# Reading nanobody replacements against a RusA-like endonuclease

The target is a Holliday junction resolvase RusA-like endonuclease from Phyllobacteriaceae, possibly a single domain of the protein: MTTVRIDLPFPPSVHGLYRGGRWRGDISPEYKAWRDHAGLMLNRQSAPSFDGPVRAFIRFVPPDNRKRDGDNYVKAIFDLLVSHGVIKADDRSILVSHYVEWETDGPPCTVVIQPADDDTWQPIGDAITRVMAAIPMPQRKSA

The starting binder is a nanobody (VHH): EVQLVESGGGLVQAGGSLRLSCVASGIISRYSFLAWYRQPPGNERDWVATIYSGDTLYADSVKGRFTVSRDNAKNTLYLQMNSLEPEDTATYYCWDLYRNIWGQGTLVTVSS

The site combines a target helix, running through Pro29, Glu30, Ala33, His37, Met41 and Arg44, with proline-rich loops around Pro9, Pro62 and Pro108. Numbering is sequential along each chain and follows no antibody scheme. All structures and outcomes here come from computer prediction, not from measurement.

Each round alters the parent sequence, the best design so far. Replaced residues always belong to the binder, and the residues they touch belong to the target.

## Round 1

Is p.Tyr98Trp predicted to enhance affinity, reduce it or leave it alone? Tyr98, in CDR3, rests against Phe10, Pro62, Pro63 and Pro108 and hydrogen-bonds to the backbone of Val61 and Pro62.

It is predicted to reduce affinity. Tryptophan keeps the packing and adds Val61, but loses the bond to Pro62. Tyrosine's hydroxyl probably suits this backbone better than an indole does.

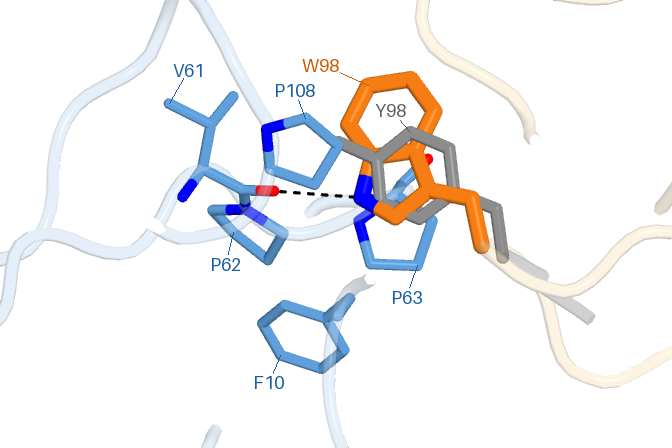
The p.Tyr98Trp replacement beside target Phe10, Val61, Pro62, Pro63 and Pro108, with the old side chain gray, the new one orange and target residues blue. Only one of the repeated predictions is pictured each time, with dashes for its possible hydrogen bonds; a bond that most other predictions lack is treated as absent in the text.

## Round 2

Would you expect p.Leu97Phe to damage the interface? Leu97, in CDR3, only grazes Ala33 and Trp34.

Yes, predicted binding suffers. Phenylalanine reaches Pro12, Glu30 and Trp34, but its rigid bulk may fit awkwardly among them. More contact need not mean a better fit.

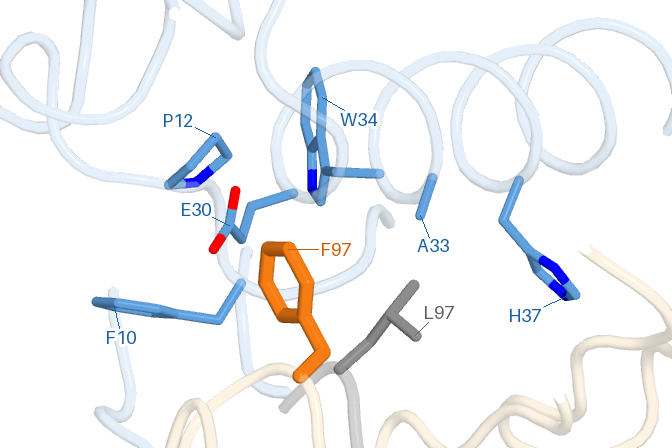
The p.Leu97Phe replacement near target Pro12, Glu30, Ala33 and Trp34.

## Round 3

Does p.Asn100Gln leave predicted affinity intact? Asn100, in CDR3, brushes Glu30.

Yes, modelled affinity is about the same, and the parent sequence stays. Glutamine brushes Arg66 instead. Exchanging neutral amides at the rim probably changes little.

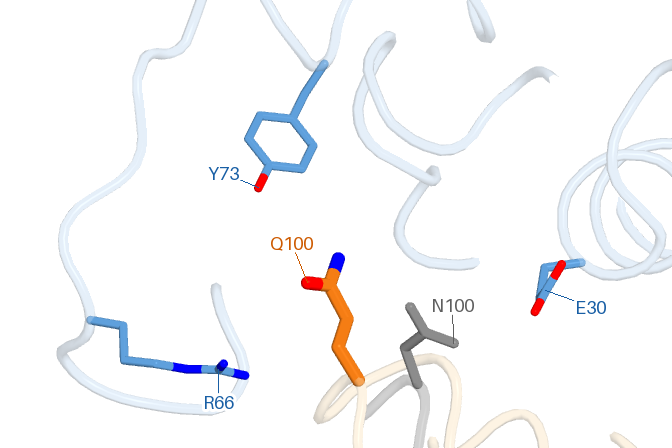
The p.Asn100Gln replacement with target Glu30, Arg66 and Tyr73.

## Round 4

Should p.Asn100Lys go into affinity maturation? It changes the same asparagine at the edge of Glu30.

Yes; it is predicted to boost binding, and Lys100 enters the parent sequence. Lysine still barely reaches Glu30, and binder Thr50 loses its hydrogen bond to target His37, so contacts do not explain the gain. Longer-range attraction to the negative glutamate is one possibility.

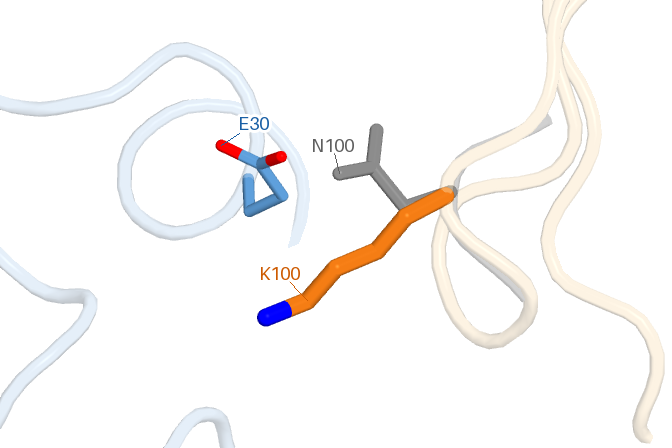
The p.Asn100Lys replacement near target Glu30, with the old binder laid onto the new pose.

## Round 5

How would you categorise p.Phe33Asp together with p.Trp95Tyr? Phe33, in CDR1, lies against Pro9, Ala33, Trp34 and His37, while Trp95, in CDR3, covers Pro29, Glu30 and Ala33.

The pair is predicted to be affinity-reducing. The binder shifts, Asp33 retains only His37, now with a hydrogen bond, and Tyr95 retains only Ala33. Lost nonpolar packing is a plausible cause, though this round cannot divide the blame.

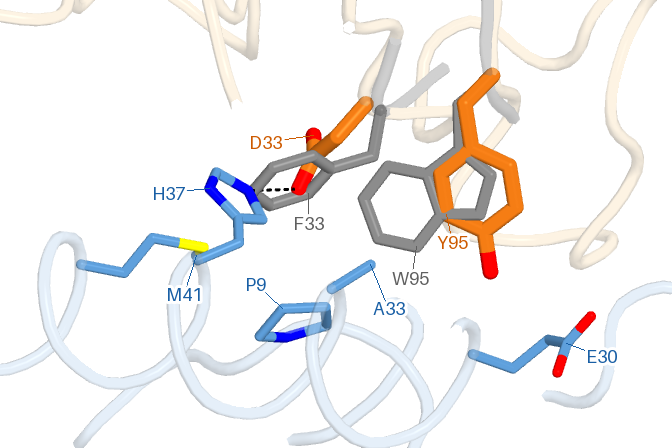
The p.Phe33Asp and p.Trp95Tyr replacements with target Pro9, Glu30, Ala33 and His37, the old binder laid onto the new pose.

## Round 6

Can you tell whether p.Phe33Asn harms the interface? This time the ring against Pro9, Ala33, Trp34 and His37 is the only thing changed.

Yes, predicted binding suffers badly. No reliable binding arrangement emerges, so new contacts cannot be read. A small polar amide is probably a poor match for this largely nonpolar patch.

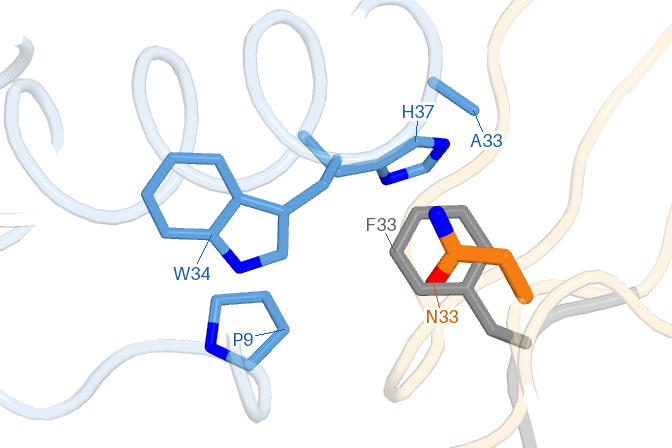
The p.Phe33Asn variant laid onto the earlier pose, near target Pro9, Ala33, Trp34 and His37.

## Round 7

Is modelled affinity preserved by p.Leu57Met? Leu57, in CDR2, sits against Asp36 and His37 on the helix.

No, predicted affinity drops. Methionine keeps both partners and adds Leu40, so the contacts offer no clear explanation. A compact, branched side chain may sit better here than a flexible one.

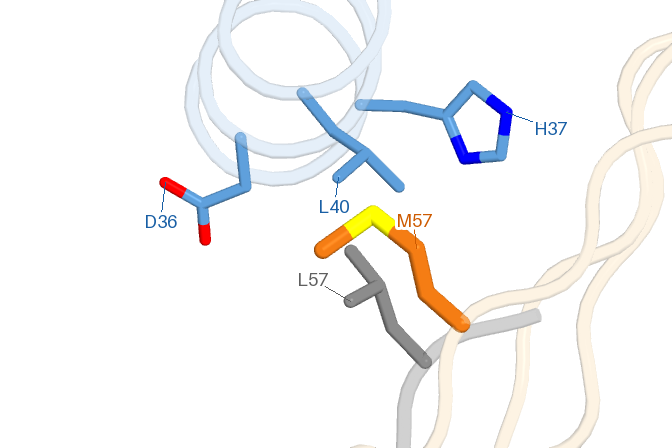
The p.Leu57Met replacement beside target Asp36, His37 and Leu40.

## Round 8

Should p.Asp55Glu and p.Leu57Met be taken forward together? In CDR2, Asp55 touches Leu40 and forms a salt bridge with Arg44, while Leu57 meets Asp36 and His37.

No; they are predicted to undermine binding severely. Glu55 keeps the salt bridge, exchanges Leu40 for packing against His37 and Arg44, and gains a backbone hydrogen bond to His37. Met57 again adds Leu40. Since methionine alone costs less, the longer acid probably adds to the penalty in this pairing.

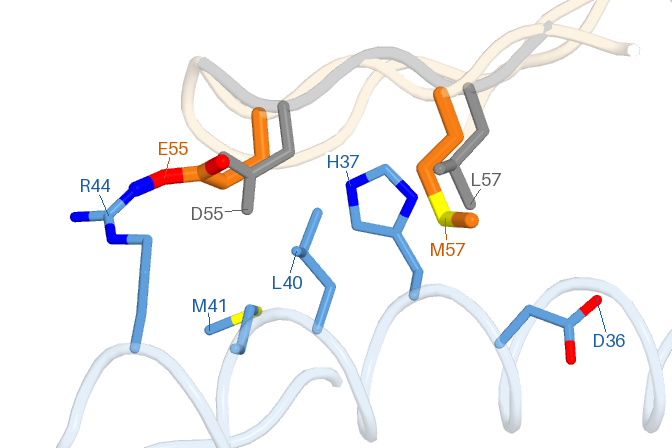
The p.Asp55Glu and p.Leu57Met replacements with target Asp36, His37, Leu40 and Arg44.

## Round 9

Is p.Tyr31Phe expected to raise affinity, lower it or be neutral? Tyr31, in CDR1, leans on Pro108.

It is predicted to lower affinity sharply. Phenylalanine touches both Pro107 and Pro108. Binder Tyr98 also rearranges, trading a hydrogen bond to the target's Phe10 backbone for one to Val61. The missing hydroxyl evidently matters to the prediction, but the contacts do not show why.

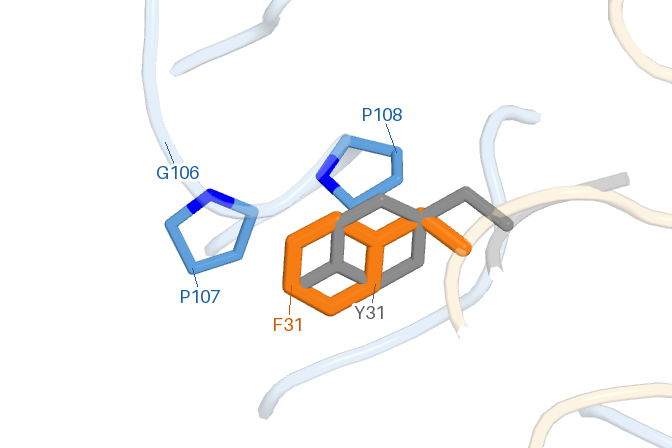
The p.Tyr31Phe replacement beside target Gly106, Pro107 and Pro108.

## Round 10

Would you expect p.Phe33Met with p.Asp55Ile to damage the interface? Phe33 covers Pro9, Ala33, Trp34 and His37; Asp55 touches Leu40 and pairs with Arg44.

Yes, modelled binding suffers greatly, and the binder cannot be placed with confidence. Isoleucine cannot form the salt bridge, and methionine may fit the patch poorly. Either or both could be responsible.

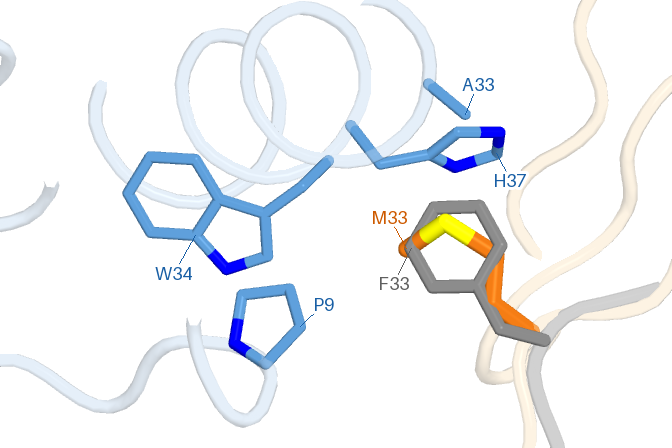
The p.Phe33Met replacement near target Pro9, Ala33, Trp34 and His37.

## Round 11

Does predicted affinity hold with p.Leu57Tyr? The leucine lies against Asp36 and His37.

No, computed affinity falls. Tyrosine moves along the helix to Leu40 and Arg44, the binder shifts, and its Phe33 leaves target Ala33 and Trp34. The ring may be too large for leucine's place.

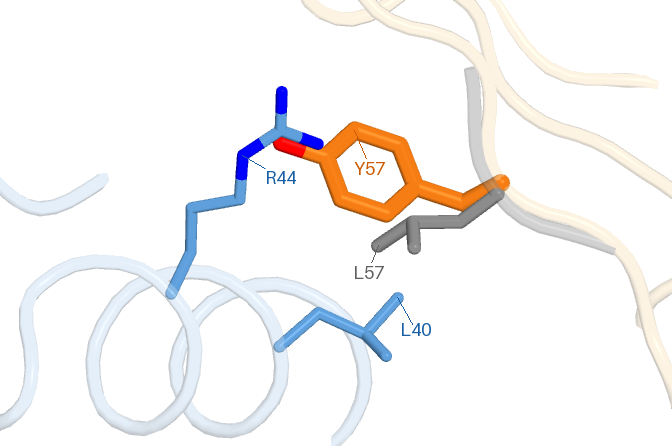
The p.Leu57Tyr replacement with target Leu40 and Arg44, the old binder laid onto the new pose.

## Round 12

Does p.Leu97Arg belong in affinity maturation? In the current parent sequence, Leu97 rests against Glu30.

No; it is predicted to weaken binding drastically, leaving no trustworthy model of the complex. Despite the nearby glutamate, arginine may be too big for this position, as phenylalanine seems to be.

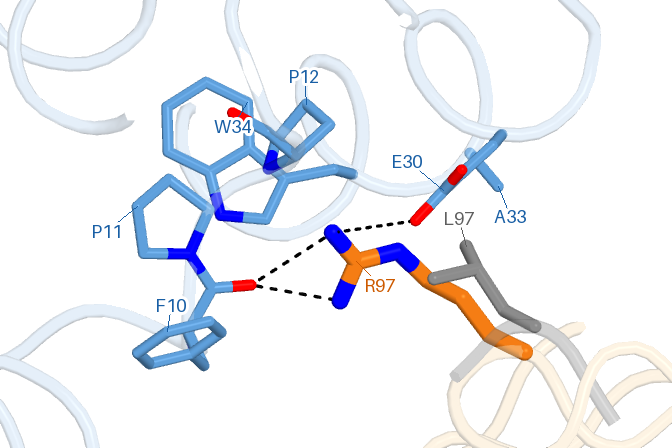
The p.Leu97Arg replacement near target Phe10, Pro12, Glu30 and Trp34.

## Round 13

Where would you place p.Phe33Asp alone: enhancing, reducing or neutral? Phe33 still spans Pro9, Ala33, Trp34 and His37.

It is predicted to be strongly affinity-reducing. Aspartate touches only His37, the binder shifts, and its Tyr52 loses target Pro9 and His37. A charge on this nonpolar patch is probably costly. The milder loss in round 5 suggests that Tyr95 partly offsets it there.

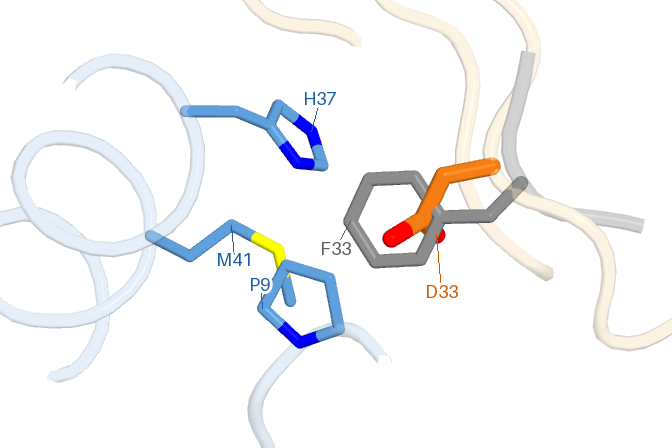
The p.Phe33Asp replacement with target Pro9, His37 and Met41, the old binder laid onto the new pose.

## Round 14

Can you say whether p.Leu57His hurts the interface? Leucine's partners remain Asp36 and His37.

Yes, predicted binding suffers heavily. Histidine keeps His37 but exchanges Asp36 for Leu40, which binder Asp55 no longer touches. Like methionine and tyrosine, it reaches toward Leu40, suggesting that leucine's compact nonpolar shape fits best.

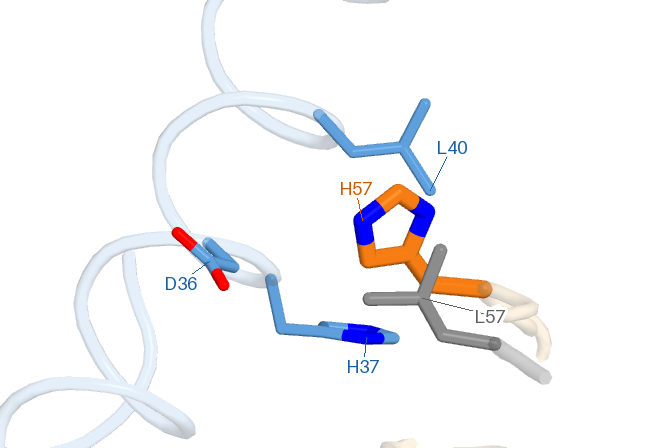
The p.Leu57His replacement beside target Asp36, His37 and Leu40.

## Round 15

Does p.Phe33Tyr leave modelled affinity intact? It adds a hydroxyl to the ring facing Pro9, Ala33, Trp34 and His37.

No, predicted affinity drops steeply, and the binder's placement becomes uncertain. The patch may have neither room nor a partner for the hydroxyl, consistent with the other polar side chains tried here.

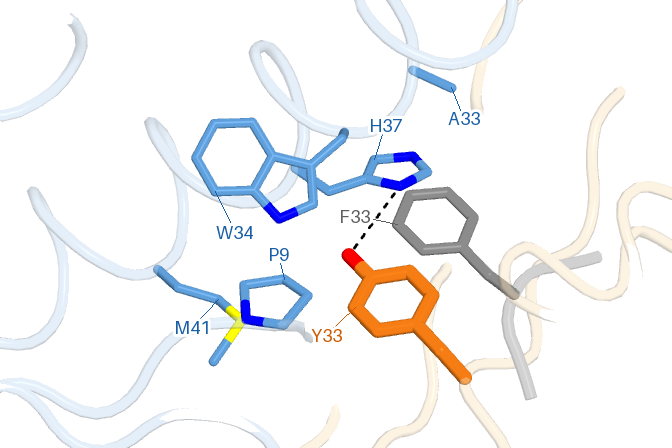
The p.Phe33Tyr replacement near target Pro9, Ala33, Trp34, His37 and Met41.

## Round 16

Should p.Tyr52Phe be carried forward? Tyr52, in CDR2, nestles against Pro9, His37 and Met41.

No; it is expected to undermine binding severely, and no dependable pose is found. Only the hydroxyl is removed. It has no hydrogen bond to the target in the parent sequence's model, so the contacts leave this loss unexplained.

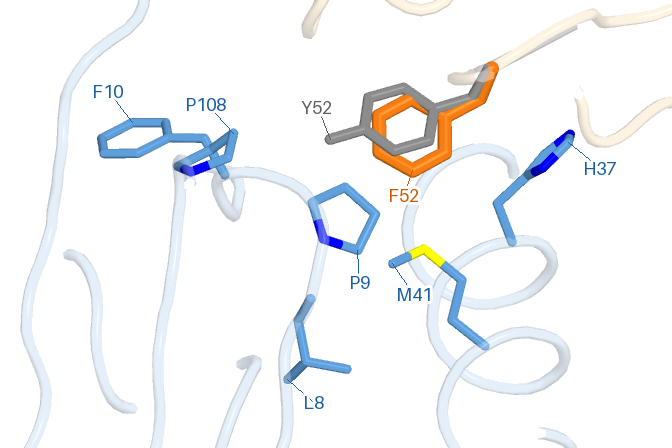
The p.Tyr52Phe variant laid onto the earlier pose, near target Pro9, Phe10, His37 and Met41.

## Round 17

How would you categorise p.Phe33Leu together with p.Leu97Asn? Phe33 contacts Pro9, Ala33, Trp34 and His37, and Leu97 contacts Glu30.

The pair is predicted to be affinity-enhancing, and both enter the parent sequence. Leu33 keeps Pro9, Trp34 and His37, while Asn97 hydrogen-bonds to the Phe10 backbone, a bond that binder Tyr98 gives up. Binder Tyr31 gains target Gly106 and Pro107, and binder Tyr37 bonds to the target's Pro29 backbone. Leucine plausibly preserves the nonpolar fit while asparagine avoids crowding, but neither is tested alone.

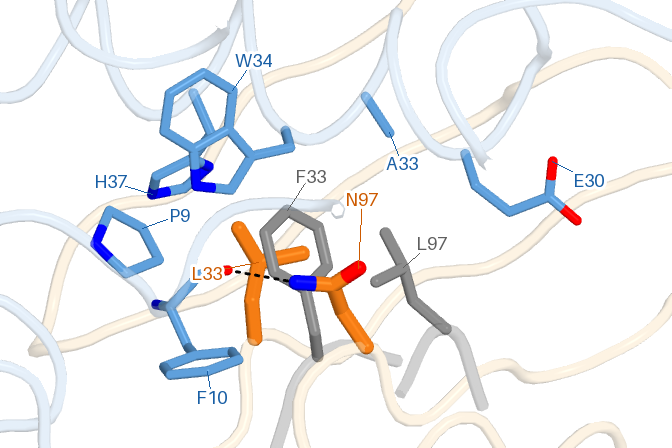
The p.Phe33Leu and p.Leu97Asn replacements with target Pro9, Phe10, Glu30, Trp34 and His37.

## Round 18

Would you expect p.Trp95His to damage the interface? Trp95 now rests against Glu30.

No, predicted binding benefits, and His95 is kept. Histidine only skims Glu30, but the framework gains contacts: binder Tyr37 meets target Glu30, binder Trp47 meets target Lys32, and binder Arg45 makes a backbone hydrogen bond with target Arg19. The bonds from binder Tyr37 and Asn97 to the target backbone disappear. The smaller ring may let the framework settle closer.

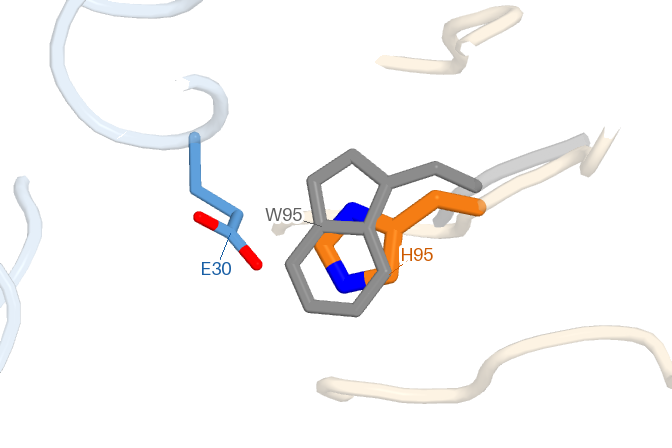
The p.Trp95His replacement near target Glu30.

## What this target wants from a binder

The best design carries p.Phe33Leu, p.Trp95His, p.Leu97Asn and p.Asn100Lys: EVQLVESGGGLVQAGGSLRLSCVASGIISRYSLLAWYRQPPGNERDWVATIYSGDTLYADSVKGRFTVSRDNAKNTLYLQMNSLEPEDTATYYCHDNYRKIWGQGTLVTVSS

Its interface is confidently modelled, and it is predicted to bind far better than the starting nanobody.

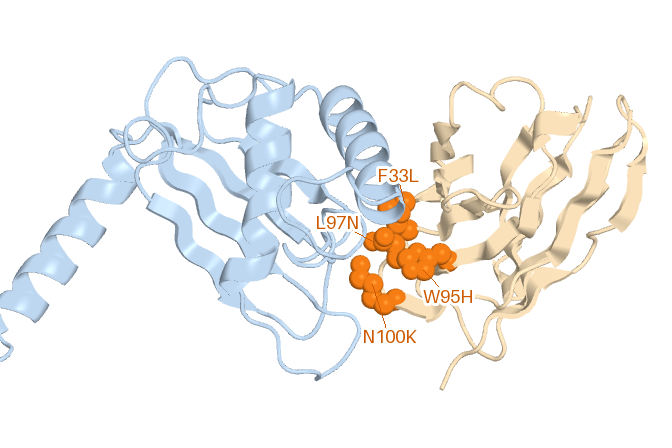
The whole final complex, with the target pale blue, the binder pale orange and side chains that differ from the start as orange spheres.

The predictions favor tyrosine at three binder positions: 31 against target Gly106 to Pro108, 52 against Pro9, His37 and Met41, and 98 against Phe10 and the Val61 to Pro63 loop, where it bonds to the backbone. Along the target helix, they favor a nonpolar side chain at binder position 33, with leucine in the best design, leucine at 57, and aspartate at 55 to pair with target Arg44.

Near target Glu30, the favored binder residues are a modest histidine at 95, lysine at 100, and asparagine at 97, the last supported only alongside Leu33. The binder framework completes the modelled interface through Tyr37, Arg45, Trp47, Trp102 and a salt bridge from Glu44 to target Arg19, and Thr50 in CDR2 again bonds to target His37. None of these is tested by replacement.

The predictions disfavor polar or charged groups at binder position 33, bulk at 97, tryptophan at 98, longer or ring-shaped side chains at 57, and removing the hydroxyl from Tyr31 or Tyr52.